# Antibody Fv variants against a Pseudomonas SCP domain-containing protein

Target, an SCP domain-containing protein from Pseudomonas: MRLNAALGAADQGHSKAMAYGNYFAHRDPDGDMPADRARAAGYRGRQIGENIAAGQSSPGKAMAGWLASPGHCANLMNPMFTQVGAGFASEARSDEGVYWTMVFGAQ

Starting Fv, numbered sequentially along each chain: VH: QVQLVQSGAEVKKPGSSVKVSCKASGGNFPFSLLNISWVRQAPGQGLEWMGGIFIYFGKTNYAQKFQGRVTITADESTSTAYMELSSLRSEDTAVYYCARMYDYYTLAVWGQGTTVTVSS VL: DIQMTQSPSSVSTSVGDRVTITCRASQDIYSELAWYQQKPGKAPKLLIYDAYTLESGVPSRFSGSGSGTDFTLTISTLQPEDFATYYCQQSYDKTATFGGGTKVDIK

Backbone model:
């Protein structure tokens, strides 16, 4: 998988929204889904998957959690996905403290 | 440790409006980190979600049943959320609760409730 | 709106009994379900979120199970303080719908 700037921007935006807005979900407060955010950031691929995590103190711990979870691992291992973005944000007084987002895409 | 304290009971006439307050307290806590739902319960009936606010974004969502009659607001300077219900009718007699949303729409901390009675 | 169908509407039971309450969602809500306890004249209290996770301070005799559309709250050994009304609620989307409630009364 290759890094994609639009997916990275979408993921950083979602991580910030979860941290500063103090919520943890794939949907945003408006009901927008990962594909809606990716499209708004300029991504034009039609296939989107998303992994989110909260509370882990490092990227390695977030990745380890996803690899141990069958649903999240399926996104990581899905050969249809050719592009990826990642982001995170912290707010120490939020419920989870730190929020991680990885979005997968296919052209 | 956040506590939600609601305004006192109200008696209202049909056709009027009611505005219930929900004050957050619990030390030096940024109010923008509280997301608040409003839930009502008519006498002898179940819980009914009315709407909520994600305060950082200023984003409100309302249950379709209440769309057009309910307005939810927040005042960061007083750490208080408000729910206003207009065009009251006898069916609006209920206890009204505010509750802190946790993660998304899970309601972790509840106010004590405000009884609103609508009678002629 | 996502409809939440809760059953039974009431149960008469004795201290020490096992109580099982079910909740069905009108669409897949994954594990985004909460359970609440309410005693007369009091605000509801969160018992379980994410279908399985006990809220802090909730006794271990309470447990939740299920995913997708079918969910269960179990009280393994009913105590006198457990006579109350119980509600499920989907936390999956912005309709945030409650079930109709289950009143657990002394036999």
């Amino acid at each position: 998988m290759r890094l994609n700037a639009a997916l990275g921007a979408a993921d950083q935006g979602h991580s910030k929204a979860m941290a500063y807005g103090n919520y943890f979900a794939h949907r945003d407060p408006d009901g927008d889904m990962p594909a809606d955010r990716a499209r708004a950031a300029g991504y034009r691929g039609r296939q989107i998957g998303e992994n989110i995590a909260a509370g882990q103190s490092s990227p390695g711990k977030a990745m380890a959690g996803w690899l141990a979870s069958p649903g999240h691992c399926a996104n990581l291992m899905n050969p249809m996905f050719t592009q990826v973005g990642a982001g995170f944000a912290s707010e120490a007084r939020s419920d989870e403290g730190v929020y991680w987002t990885m979005v997968f895409g296919a052209q | 440790q956040v506590q939600l304290v609601q305004s006192g009971a109200e008696v209202k006439k049909p056709g009027s409006s009611v505005k219930v307050s929900c004050k957050a307290s619990g030390g030096n806590f940024p109010f923008s980190l509280l997301n608040i739902s409003w839930v009502r319960q008519a006498p002898g009936q179940g819980l009914e979600w009315m709407g909520g606010i994600f305060i950082y974004f200023g984003k409100t969502n309302y249950a379709q049943k209440f769309q057009g009659r309910v307005t939810i607001t927040a005042d960061e300077s007083t750490s208080t959320a408000y729910m206003e219900l207009s065009s009251l009718r006898s069916e609006d007699t209920a206890v009204y609760y505010c509750a802190r949303m946790y993660d998304y729409y899970t309601l972790a901390v509840w106010g004590q409730g405000t009884t609103v009675t609508v009678s002629s | 709106d996502i409809q939440m169908t809760q059953s039974p509407s009431s149960v008469s039971t004795s201290v020490g009994d096992r109580v099982t309450i079910t909740c069905r969602a009108s669409q897949d809500i994954y594990s985004e379900l909460a359970w609440y306890q309410q005693k007369p004249g009091k605000a509801p209290k969160l018992l379980i979120y994410d279908a399985y996770t006990l809220e802090s301070g909730v006794p271990s005799r309470f447990s939740g199970s299920g995913s997708g559309t079918d969910f269960t709250l179990t009280i393994s050994t009913l105590q006198p303080e457990d006579f109350a009304t119980y509600y499920c609620q989907q936390s999956y989307d912005k309709t945030a719908t409650f079930g109709g409630g289950t009143k657990v009364d002394i036999k």

All structures and binding effects here are computed, not measured.

## Mutant 1

The predicted effect of VH Lys59Ile, Asn61Gln and Tyr102Asn with VL Tyr92Trp is a large reduction in binding. In the starting design, VH Lys59 forms a salt bridge with target Asp30, VH Asn61 hydrogen-bonds to the target Pro29 backbone, VH Tyr102 lies against target Asp95, and VL Tyr92 hydrogen-bonds to target Arg27. The mutant has no reliable placement, and no single edit can be blamed.

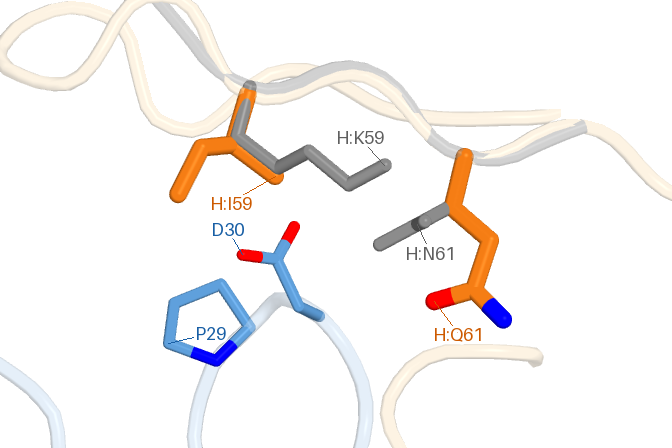
VH Lys59Ile and Asn61Gln overlaid on the earlier pose by target Pro29 and Asp30, with old side chains gray, new ones orange and target residues blue. These views use one predicted model apiece and draw its polar contacts as dashes; the description keeps to bonds found in a majority of the models.

## Mutant 2

VH Leu33Pro, Phe57Asn, Asn61Trp and Tyr102Pro are expected to give a much worse binder. VH Leu33 makes a backbone hydrogen bond to target Asn22, and VH Phe57 covers target Ala17, Gly21, Tyr23 and Pro29. Proline constrains the backbone and asparagine offers little nonpolar surface, but with docking uncertain these are only suspects.

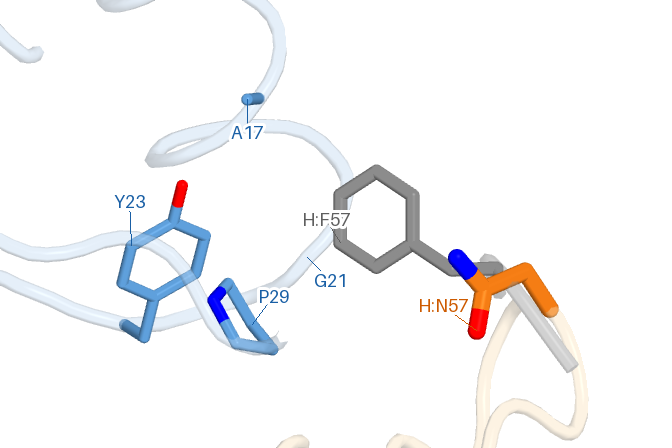
VH Phe57Asn with target Ala17, Gly21, Tyr23 and Pro29.

## Mutant 3

VL Lys94Ile is predicted to lower affinity sharply. This CDR-L3 lysine only grazes target Asp30, yet the isoleucine leaves no convincing pose. Positive charge near that carboxylate may matter more than the slight contact suggests.

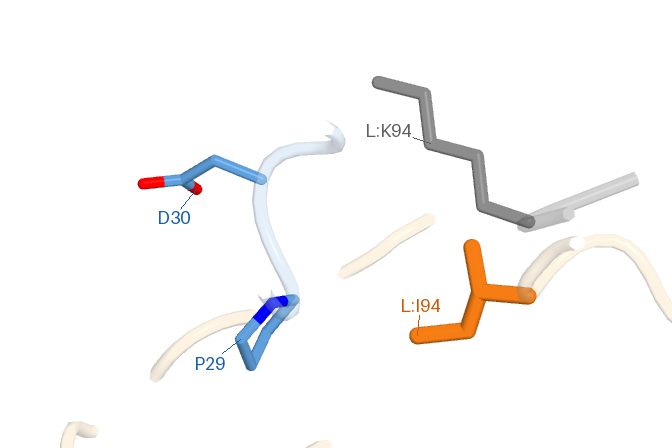
VL Lys94Ile overlaid on the earlier pose by target Pro29 and Asp30.

## Mutant 4

The computed effect of VH Lys59Leu is a large drop in binding. The CDR-H2 lysine rests on target Pro29 and pairs with Asp30; with leucine, the Fv finds no dependable position. This acidic edge probably disfavors a purely hydrophobic neighbor.

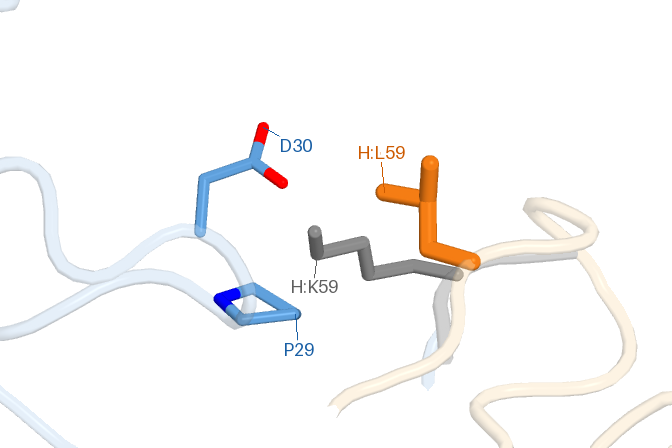
VH Lys59Leu overlaid on the earlier pose by target Pro29 and Asp30.

## Mutant 5

VH Tyr102Asn gives a much worse predicted binder. The CDR-H3 tyrosine lies against target Asp95, which asparagine scarcely reaches. VH Asp103 gains a backbone hydrogen bond to that aspartate, but VH Asn61 loses its bond to target Pro29 and VH Phe54 leaves target Tyr23, so the cost may lie in the wider rearrangement.

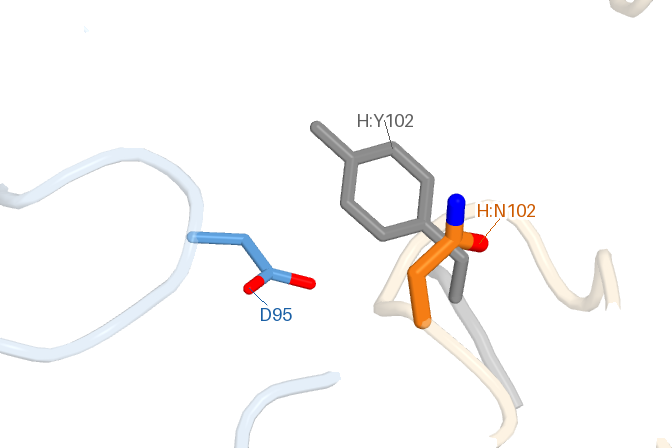
VH Tyr102Asn with target Asp95.

## Mutant 6

VH Tyr102Leu is predicted to enhance affinity and becomes the running best. Leucine also makes little contact with target Asp95, while VH Leu33 loses target Glu91 and VH Tyr104 loses target Tyr23. The contacts don't explain the gain, but close packing on Asp95 appears dispensable here.

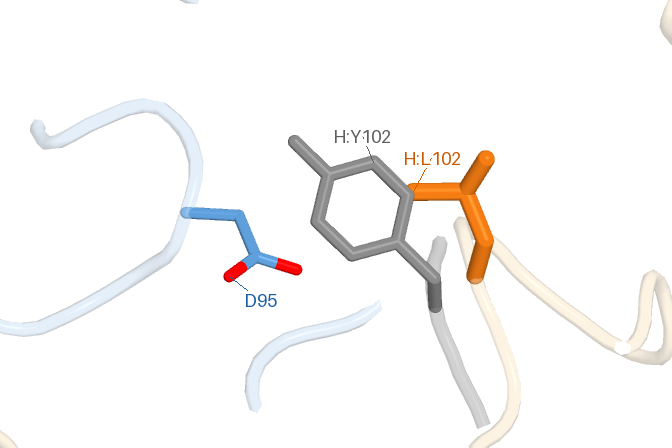
VH Tyr102Leu with target Asp95.

## Mutant 7

The effect of VH Tyr56Gln, judged against the running best, is a large predicted reduction. The CDR-H2 tyrosine lies over helical target residues Tyr20 and Gly21, and glutamine yields no trustworthy complex. A flat ring suits the backbone exposed at a glycine, which may be part of what is lost.

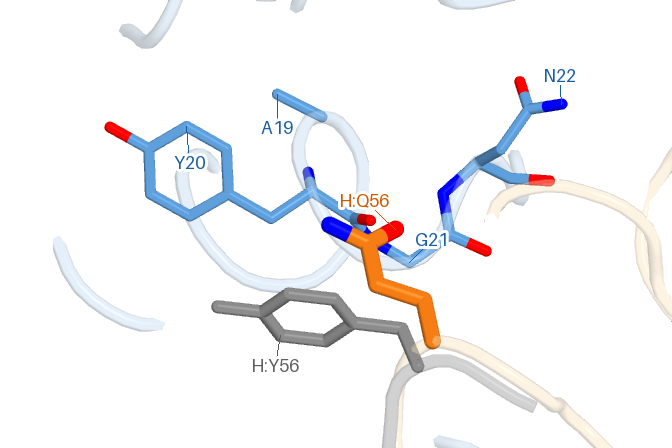
VH Tyr56Gln overlaid on the earlier pose by target Ala19 to Asn22.

## Mutant 8

VH Phe54Met, Asn61Val, Asp103Trp and Tyr104Trp are expected to make a far worse binder. They alter residues that contact the target loop between Tyr23 and Pro29, including the backbone pairing of VH Asp103 with target Phe24. Adjacent tryptophans could crowd this loop, but the placement is uncertain and the edits are not separated.

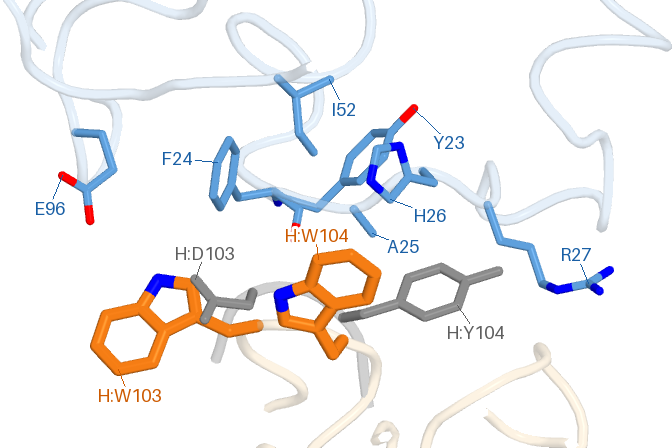
VH Tyr104Trp and Asp103Trp with target Tyr23 to Arg27, Ile52 and Glu96.

## Mutant 9

VH Tyr104Arg is predicted to reduce affinity severely. The tyrosine fits against target Ala25, Arg27 and Asp28 and hydrogen-bonds to the Asp28 backbone. Arginine, which gives no reliable pose, probably misses that fit and would bring positive charge beside target Arg27.

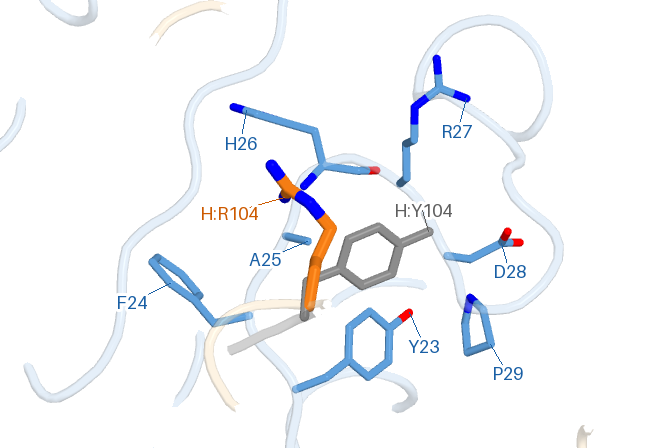
VH Tyr104Arg overlaid on the earlier pose by target Tyr23 to Pro29.

## Mutant 10

The predicted effect of VH Asp103Arg is improved binding, and it becomes the running best. Arginine keeps both the backbone pairing and the packing with target Phe24, and VH Leu33 regains target Glu91. The aspartate sat close to target Glu96, so relief of repulsion is the likely reason; no new salt bridge appears.

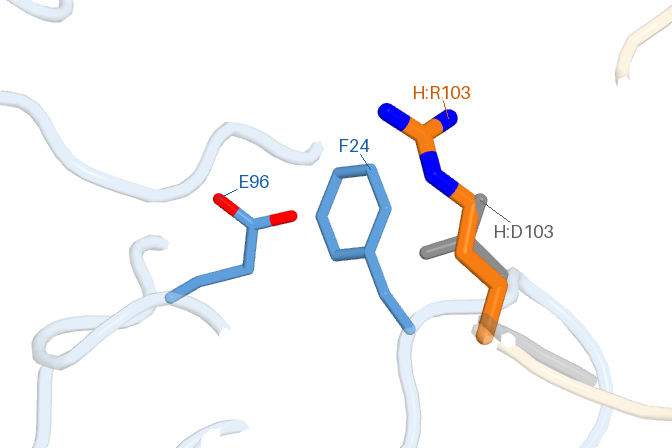
VH Asp103Arg with target Phe24 and Glu96.

## Mutant 11

VH Leu33Asn, Gly58Asp and Thr106Asn with VL Thr53Asn give a worse predicted binder. VH Asn33 holds on to target Asn22 and trades packing on target Glu91 and Arg93 for a hydrogen bond to the Arg93 backbone. The other edited sites make no lasting contact. The backbone pairing with target Phe24 passes from VH Arg103 to Tyr104, VH Phe54 leaves target Tyr23, and the VH Lys59 salt bridge opens. That shift may be the cost, but its source is unclear.

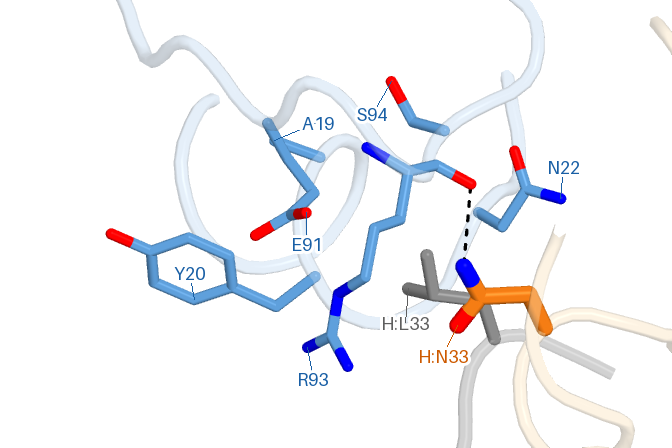
VH Leu33Asn with target Ala19, Tyr20, Asn22, Glu91, Arg93 and Ser94.

## Mutant 12

VH Phe54Arg is expected to weaken binding greatly. The ring sits against target Tyr23 and Pro29, and with arginine the docking becomes doubtful. This nonpolar patch probably accommodates a charged side chain poorly.

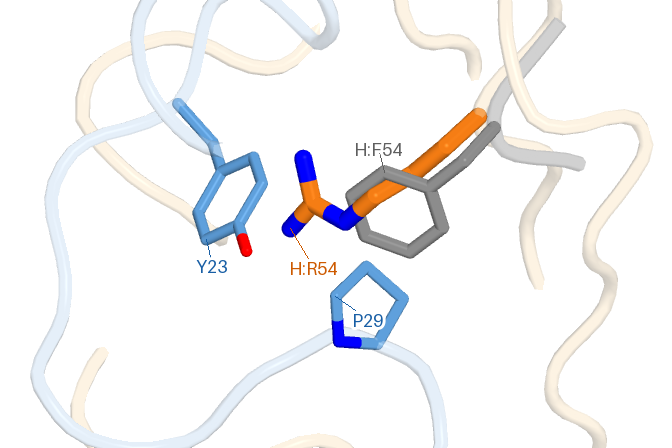
VH Phe54Arg with target Tyr23 and Pro29.

## Mutant 13

The computed effect of VH Pro30Lys is about neutral, so the running best stands. In CDR-H1, lysine keeps proline's contact with target Arg93 but brings like charges together. VH Phe29 loses that arginine while VL Tyr92 gains a backbone hydrogen bond to target Arg27, and these changes may offset each other.

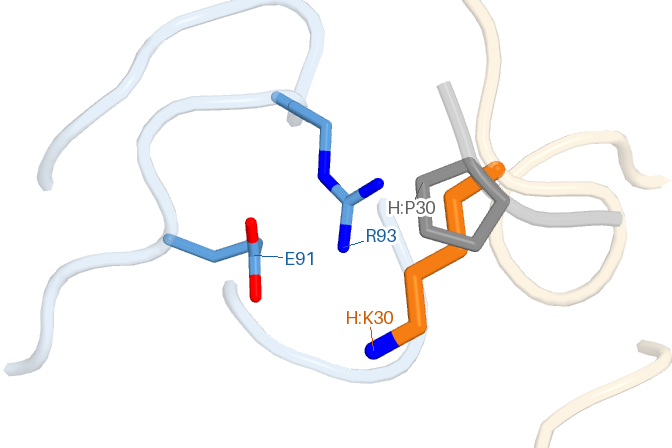
VH Pro30Lys with target Glu91 and Arg93.

## Mutant 14

VH Ala108Asp is predicted to bind about as well as the running best and is not kept. Neither side chain at this CDR-H3 position engages the target consistently, which fits the indifference.

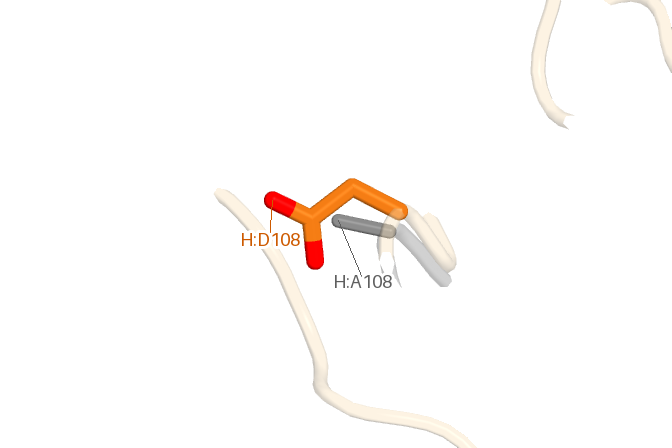
VH Ala108Asp, with no target residue near enough to draw.

## Mutant 15

VL Ser31Asp is essentially affinity-neutral in the prediction and is not adopted. This CDR-L1 site has no sustained target contact before or after. VH Phe29 again loses target Arg93, apparently at little cost.

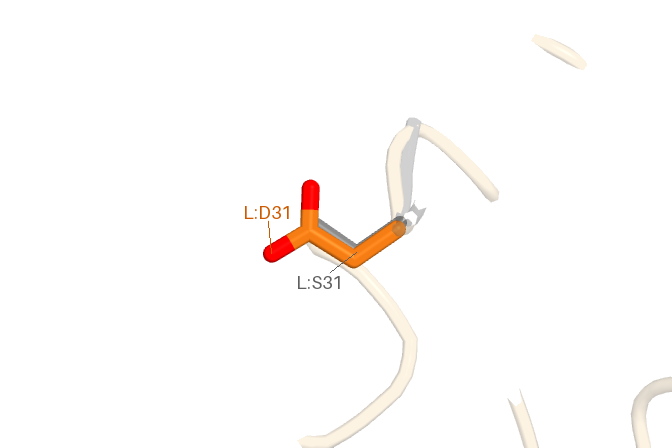
VL Ser31Asp, with no target residue near enough to draw.

## Mutant 16

The predicted effect of VH Tyr56Phe is a large reduction in binding. The Fv docks differently, and the ring moves from target Tyr20 and Gly21 to Gln12 and Gly13. Since glutamine also fares badly, the site seems to need both ring and hydroxyl, although no steady hydrogen bond accounts for the hydroxyl's role.

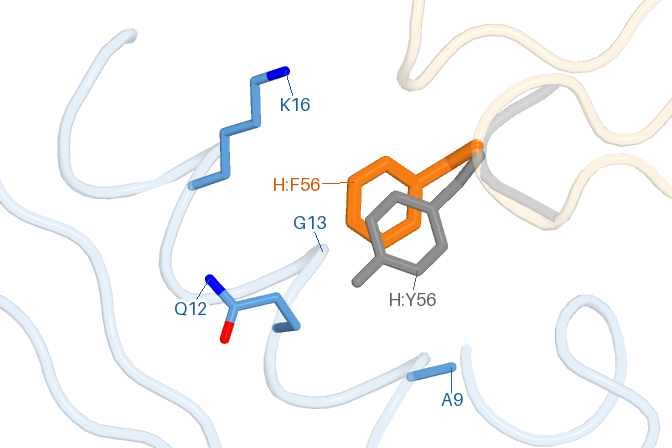
VH Tyr56Phe with target Ala9, Gln12, Gly13 and Lys16, the old binder overlaid on the new pose.

## Mutant 17

VH Asn28Ser, Ser32Asp and Tyr104Gly with VL Tyr92Thr are expected to give a much worse binder. The CDR-H1 edits lose faint contacts with target Arg93 and Tyr20. VH Gly104 only brushes target Phe24, VL Thr92 hardly reaches target Arg27, and VH Arg103 loses its backbone pairing. Stripping the tyrosines from around Arg27 is a plausible cause, though not an isolated one.

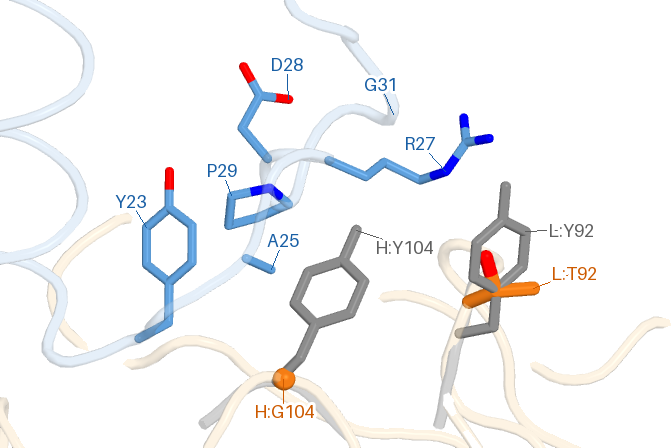
VH Tyr104Gly and VL Tyr92Thr with target Tyr23, Ala25, Arg27, Asp28, Pro29 and Gly31.

## Mutant 18

VH Leu33Asn, Leu102Glu and Thr106Asn with VL Ser31Asp are predicted to enhance affinity, and all are carried forward. VH Asn33 again bonds to target Asn22 and the Arg93 backbone. VH Glu102, like leucine, scarcely meets target Asp95, and the other edited sites stay out of steady contact. VL Tyr92 gains a backbone hydrogen bond to target Arg27 and VL Lys94 settles against target Gly31, while VH Lys59 loses its salt bridge. Unlike in mutant 11, which shares Leu33Asn and Thr106Asn, VH Arg103 stays paired with target Phe24. No single edit can take the credit.

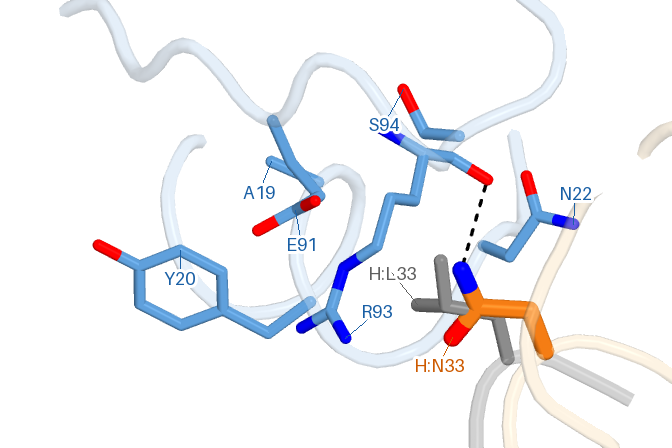
VH Leu33Asn with target Ala19, Tyr20, Asn22, Glu91, Arg93 and Ser94.

## What the predictions favor

Mutant 18 is the best overall, with a confidently modelled interface and far better predicted binding than the start. It carries VH Leu33Asn, Tyr102Glu, Asp103Arg and Thr106Asn, and VL Ser31Asp.

Final Fv: VH: QVQLVQSGAEVKKPGSSVKVSCKASGGNFPFSNLNISWVRQAPGQGLEWMGGIFIYFGKTNYAQKFQGRVTITADESTSTAYMELSSLRSEDTAVYYCARMERYYNLAVWGQGTTVTVSS VL: DIQMTQSPSSVSTSVGDRVTITCRASQDIYDELAWYQQKPGKAPKLLIYDAYTLESGVPSRFSGSGSGTDFTLTISTLQPEDFATYYCQQSYDKTATFGGGTKVDIK

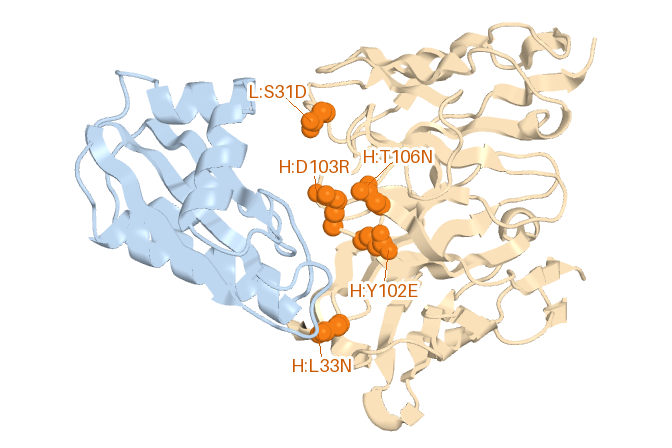
The final complex, with the target pale blue, the binder pale orange and side chains that differ from the start as orange spheres.

The predictions favor an aromatic cover over target Ala17 to Pro29: VH Phe54 and Phe57 on Tyr23 and Pro29, VH Tyr56 on Tyr20 and Gly21, and VH Tyr104 with VL Tyr92 around Arg27. Single edits support VH Phe54, Tyr56 and Tyr104; the others change only in combinations.

In the final model, VH Asn33, Asn35 and Asn61 hydrogen-bond to the target backbone, VH Arg100 pairs with target Asp95, and VH Arg103 holds target Phe24. Lysines are favored at VH 59 and VL 94, near target Asp30, even without a persistent salt bridge. VH 102 accepts leucine, or glutamate in the final combination, while VH 30, VH 108 and VL 31 tolerate the edits tried.

The predictions argue against hydrophobic replacements for those lysines, arginine at VH 54 or 104, asparagine at VH 102, removing the hydroxyl from VH Tyr56, and an acidic side chain at VH 103 beside target Glu96.